Substitutions in a nanobody against a mycobacterial SnoaL-like protein

The target is a SnoaL-like domain-containing protein from an unclassified Mycobacterium.

Target sequence: MEPTQIARTYFDSWKRQDFDGLRAILADDVTFSGPMGTASGADDYVTQLAGFGQMLDDITIEKMLADDRDVLTWFNLHPKGGDPVPVVNWCHVEDGLAQRVRVVFDPRPLL

Starting nanobody, numbered sequentially along the chain: DVQLQASGGGSVQAGGSLRLSCVASQNVRKAFMMGWYRQVPGSQRERVALIVSDIIRYAGSVEGRFTISRDNAKNSIYLQMNNLKPEDSAVYYCRAIFTRDYWGQGTQVTVSS

All structures and binding effects described here come from computation, not experiment.

The first mutant, K30→R in CDR1, leaves predicted binding unchanged. Neither lysine nor arginine holds a steady contact with the target in this setting, and the starting design remains the reference.

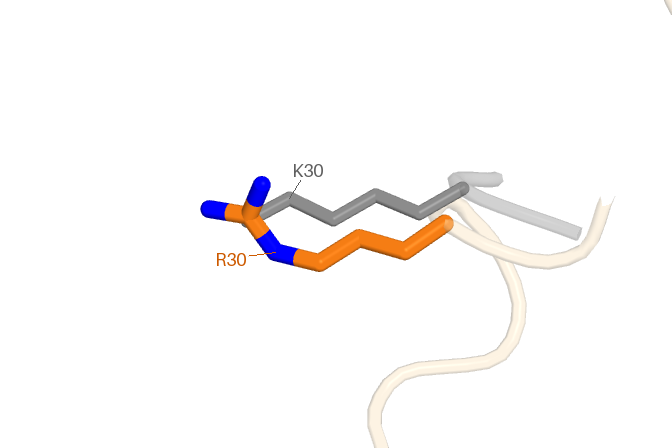
The K30→R site, with no target residue near enough to draw; in the close-ups, old side chains are gray, new ones orange and target residues blue. In every panel, a dashed line is a polar contact in that particular model; the text follows the consensus of the predictions, so the two can differ.

V52→M + S53→Y, in CDR2, scores far below the reference. V52 lies against target M36 and L111, while S53 only grazes target M36 and G37. Both side chains grow and may crowd this patch, but the mutant has no reliable placement on the target from which to judge.

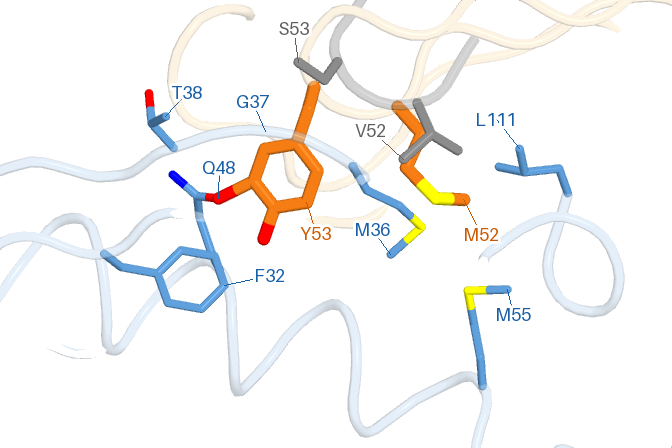
V52→M + S53→Y, with target residues including M36, G37 and L111.

V52→S + R57→K + F98→S is predicted to be strongly deleterious. In the reference, V52 and R57 of CDR2 both lean on target L111, and F98 of CDR3 skims target T47, A50 and G51. Lost nonpolar surface is a plausible cause, though no dependable complex emerges to confirm it.

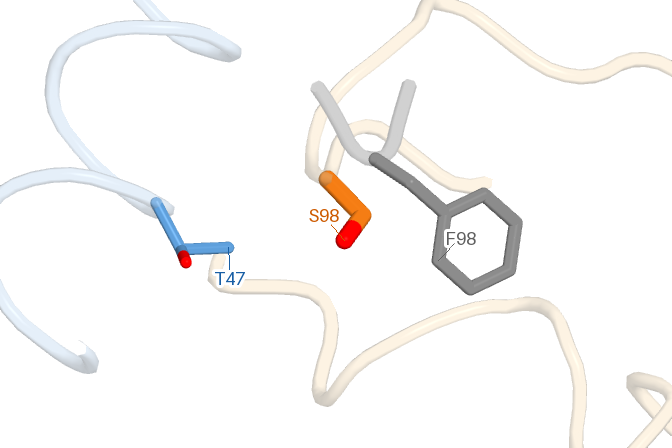
F98→S beside target T47.

With S53→W, predicted binding is improved. Where serine hardly reached, tryptophan rests on target F32, M36, G37, T38 and Q48 and hydrogen-bonds to the T38 backbone. The neighboring binder D54 now meets target G37 and hydrogen-bonds to the backbone of M36 and T38. Filling this partly nonpolar space appears to outweigh the packing lost by binder L50 on target L111 and binder T99 on target A50. This mutant becomes the reference.

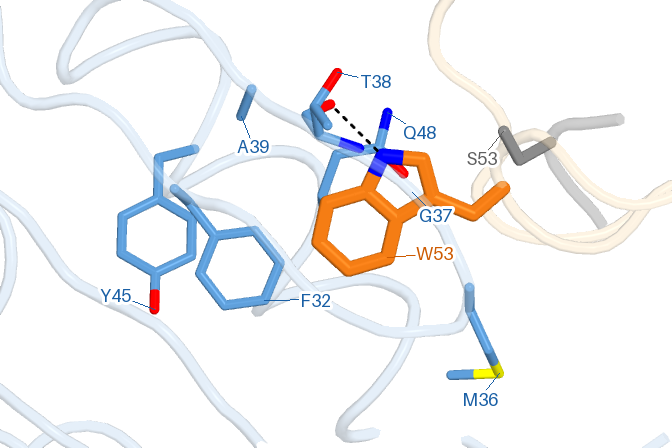
S53→W among target F32, M36, G37, T38 and Q48.

F32→I + R57→I is predicted to bind much more weakly. The binder's F32, in CDR1, covers target M36, G51, F52 and M55, a hydrophobic patch well suited to an aromatic ring, and R57 touches target L111. Isoleucine may lack the reach for either role, but the mutant's placement is uncertain.

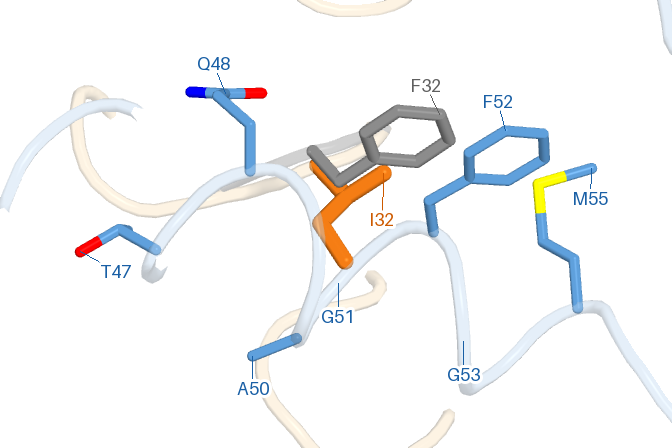
F32→I laid onto the reference pose, near target G51, F52 and M55.

A31→K + D54→V scores far lower and yields no trustworthy complex. A31 only brushes target Q48, whereas D54 sits on target G37 and hydrogen-bonds to the backbone on either side. Valine has no polar side chain to offer there, although the added lysine could also be responsible.

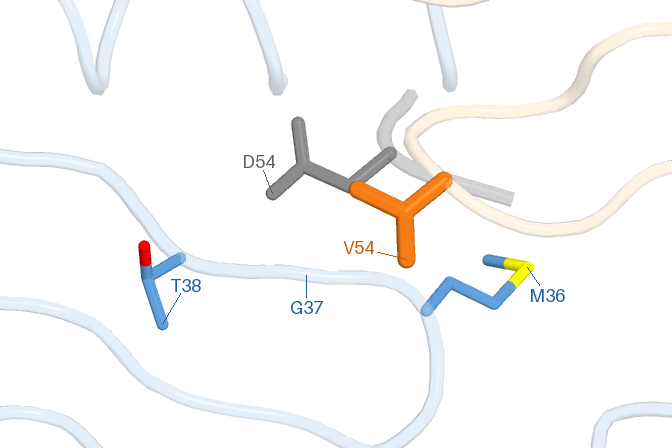
D54→V beside target M36, G37 and T38.

K30→R + W53→M + T99→I is predicted to be beneficial and becomes the reference. R30 forms a salt bridge with target D44 and a hydrogen bond to the T38 backbone, while its own backbone bonds to target Q48. M53 retains most of the tryptophan's packing but lets go of T38. I99 preserves a backbone hydrogen bond to target Q54, and binder F98 settles on target T47. Since K30→R alone was neutral earlier, its new contacts seem to depend on its surroundings, and no single substitution can take the credit.

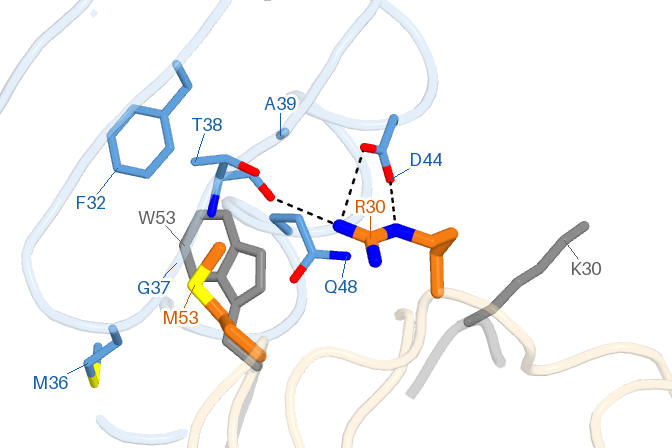
W53→M and K30→R, with target residues including M36, T38, D44 and Q48.

For F32→A + V52→I + I97→T, predicted binding is sharply reduced, with no convincing pose. Alanine removes the ring from the hydrophobic patch, and threonine puts a hydroxyl where I97 of CDR3 lay against target G51, Q54 and M55. Either could outweigh the modest enlargement of V52 beside target L111.

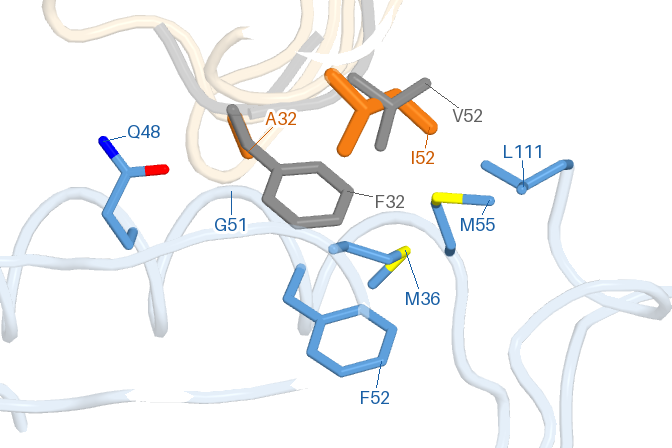
F32→A and V52→I laid onto the reference pose, near target M36, F52, M55 and L111.

R30→F + R57→W scores far below the reference. F30 lies against target D44 and keeps the backbone bond to Q48, but cannot supply the salt bridge or the bond to T38. W57 loses hold of target L111, and binder F98 leaves target T47. Aromatic bulk seems a poor replacement for at least one of these arginines.

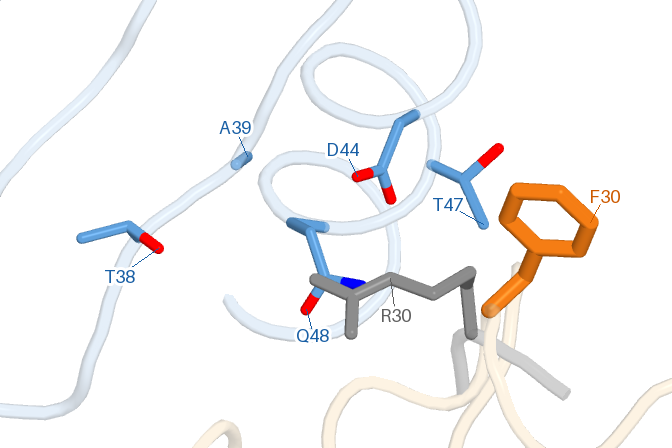
R30→F near target T38, D44 and Q48.

R30→N + F32→A is predicted to bind far more weakly. The nanobody shifts to a different pose, in which N30 has no lasting contact and A32 touches target T47 instead of the hydrophobic patch. Together, the original side chains probably help fix the binder's orientation.

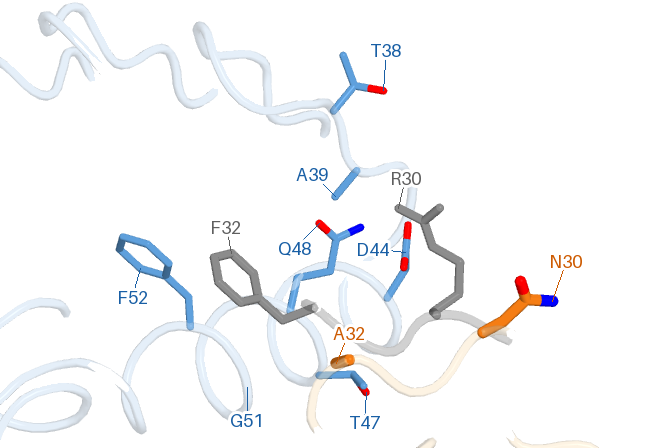
R30→N + F32→A, with target residues including D44, T47, G51 and F52.

A31→K + R100→H is strongly deleterious in the prediction. K31 gives up alanine's faint contact with target Q48, and H100 in CDR3 grazes target Q54 just as arginine did. These small differences do not explain the drop, though both mutants carrying K31 fare badly.

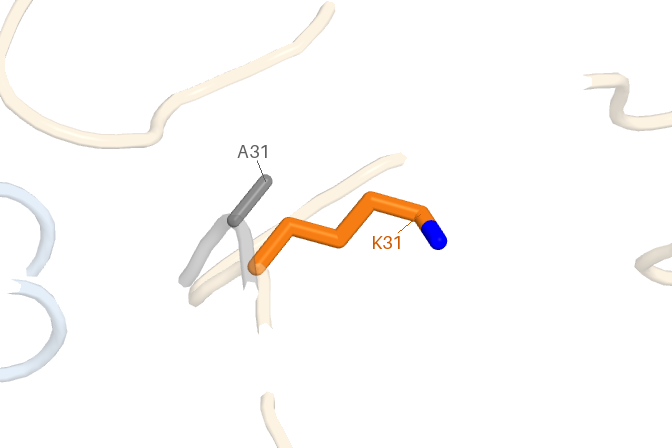
A31→K, with no target residue close enough to be drawn.

M33→L + F98→Y scores above the reference and replaces it. L33 in CDR1 reaches target M55, which methionine did not steadily touch. Y98 stays on target T47 but lacks a backbone hydrogen bond that F98 made with target G51, and binder I99 gains target A50. Broader nonpolar contact may explain the gain, which belongs to the pair.

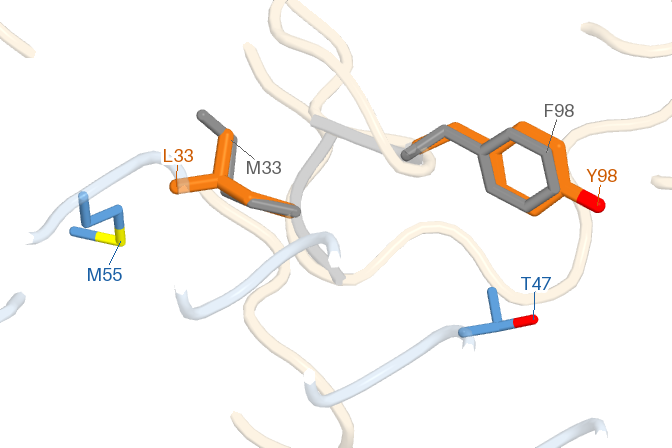
M33→L + F98→Y, with target M55 and T47.

I97→H greatly reduces predicted binding. Histidine still meets target G51 and Q54 but misses M55. The binder's framework R47 also loses packing on target L111, as does I99 on target A50, and a backbone bond between Y98 and target G51 does not compensate. This single substitution suggests that the site prefers an aliphatic side chain to a polar ring.

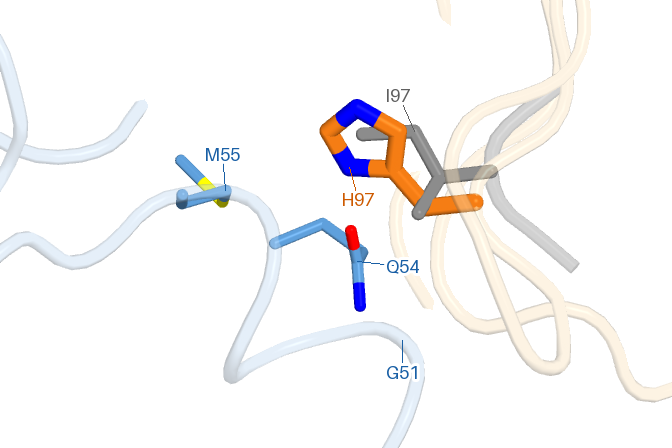
I97→H beside target G51, Q54 and M55.

R100→Q is predicted to be neutral, so the reference stays. Both side chains make only glancing contact with target Q54, and the positive charge appears dispensable.

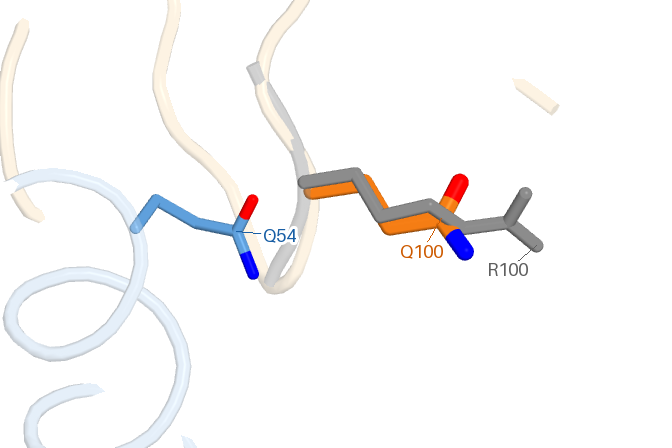
R100→Q near target Q54.

R30→K + M53→N + I99→T scores far lower. K30 holds none of arginine's contacts, while T99 keeps those of isoleucine. N53 trades packing for hydrogen bonds to target Q48 and the M36 backbone. Binder L50 regains target L111, but binder F32 loses target M55, and D54 loses G37 and its bond to M36. The new polar contacts apparently cannot repay the lost packing and salt bridge.

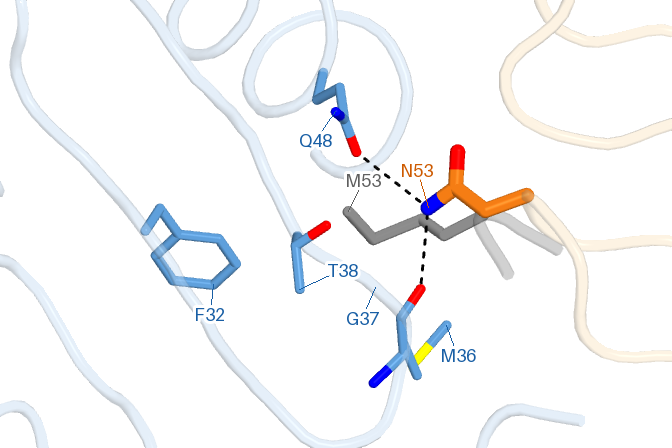
M53→N among target F32, M36, G37, T38 and Q48.

With Y98→N, the nanobody is predicted to bind more weakly. Asparagine makes the backbone bond to target G51 but no longer covers T47, and binder I99 slips off target A50. The ring's packing seems to be worth more than that bond.

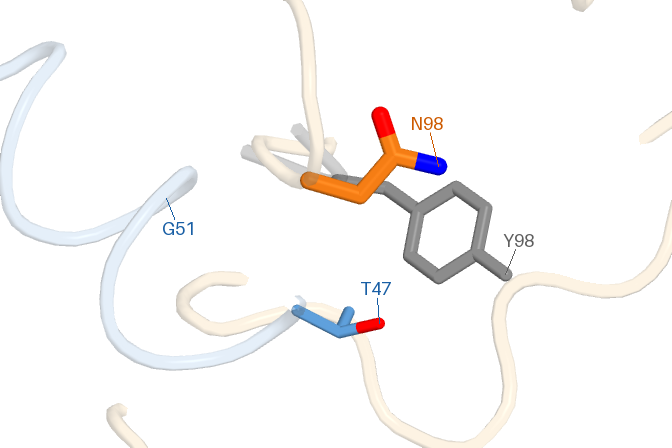
Y98→N near target T47 and G51.

V52→L + R100→N scores below the reference. Valine's firm contact with target L111 gives way to light touches on M36, M55 and L111, while N100 stays marginal beside target Q54. Because position 100 tolerated glutamine, leucine is the likelier cause, though it is not tested alone.

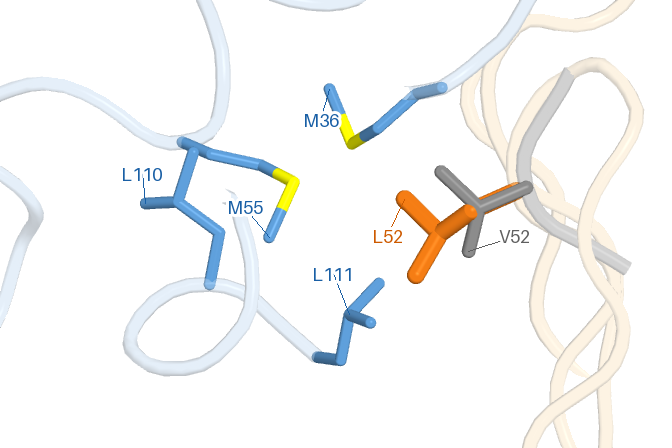
V52→L near target M36, M55, L110 and L111.

The best design overall is therefore the reference reached with M33→L + F98→Y. Relative to the start it carries K30→R + M33→L + S53→M + F98→Y + T99→I, scores far higher, and has a confidently predicted interface.

Final sequence: DVQLQASGGGSVQAGGSLRLSCVASQNVRRAFLMGWYRQVPGSQRERVALIVMDIIRYAGSVEGRFTISRDNAKNSIYLQMNNLKPEDSAVYYCRAIYIRDYWGQGTQVTVSS

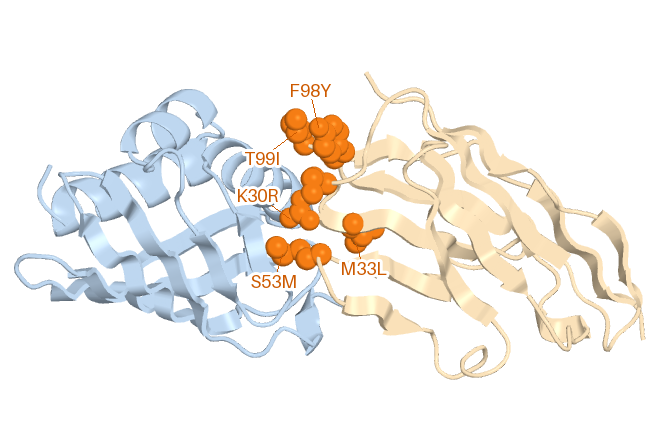
The final complex, with the target pale blue, the binder pale orange and side chains that differ from the start shown as orange spheres.

Against this target, the predictions favor broad nonpolar coverage with a few well-placed polar contacts. Along the target's helical surface from T47 to M55, they favor binder F32 over G51, F52 and M55, aliphatic L33 and I97 on M55, and an aromatic residue at 98 on T47, with I99 covering A50 and bonding through its backbone to Q54. Around target M36 to T38, they favor a large hydrophobic residue at binder 53, methionine or tryptophan, with D54 bonding to the target backbone and R30 pairing with nearby target D44. Target L111 is held by binder R47, V52, I55 and R57.

The clearest things to avoid are histidine at binder 97 and asparagine at 98. Mutants that shrink F32, replace R30, V52, D54 or R57, or place lysine at 31 also score lower, but always alongside other substitutions, so these warnings are less certain. Extra hydrogen bonds bought at the expense of packing are generally not favored.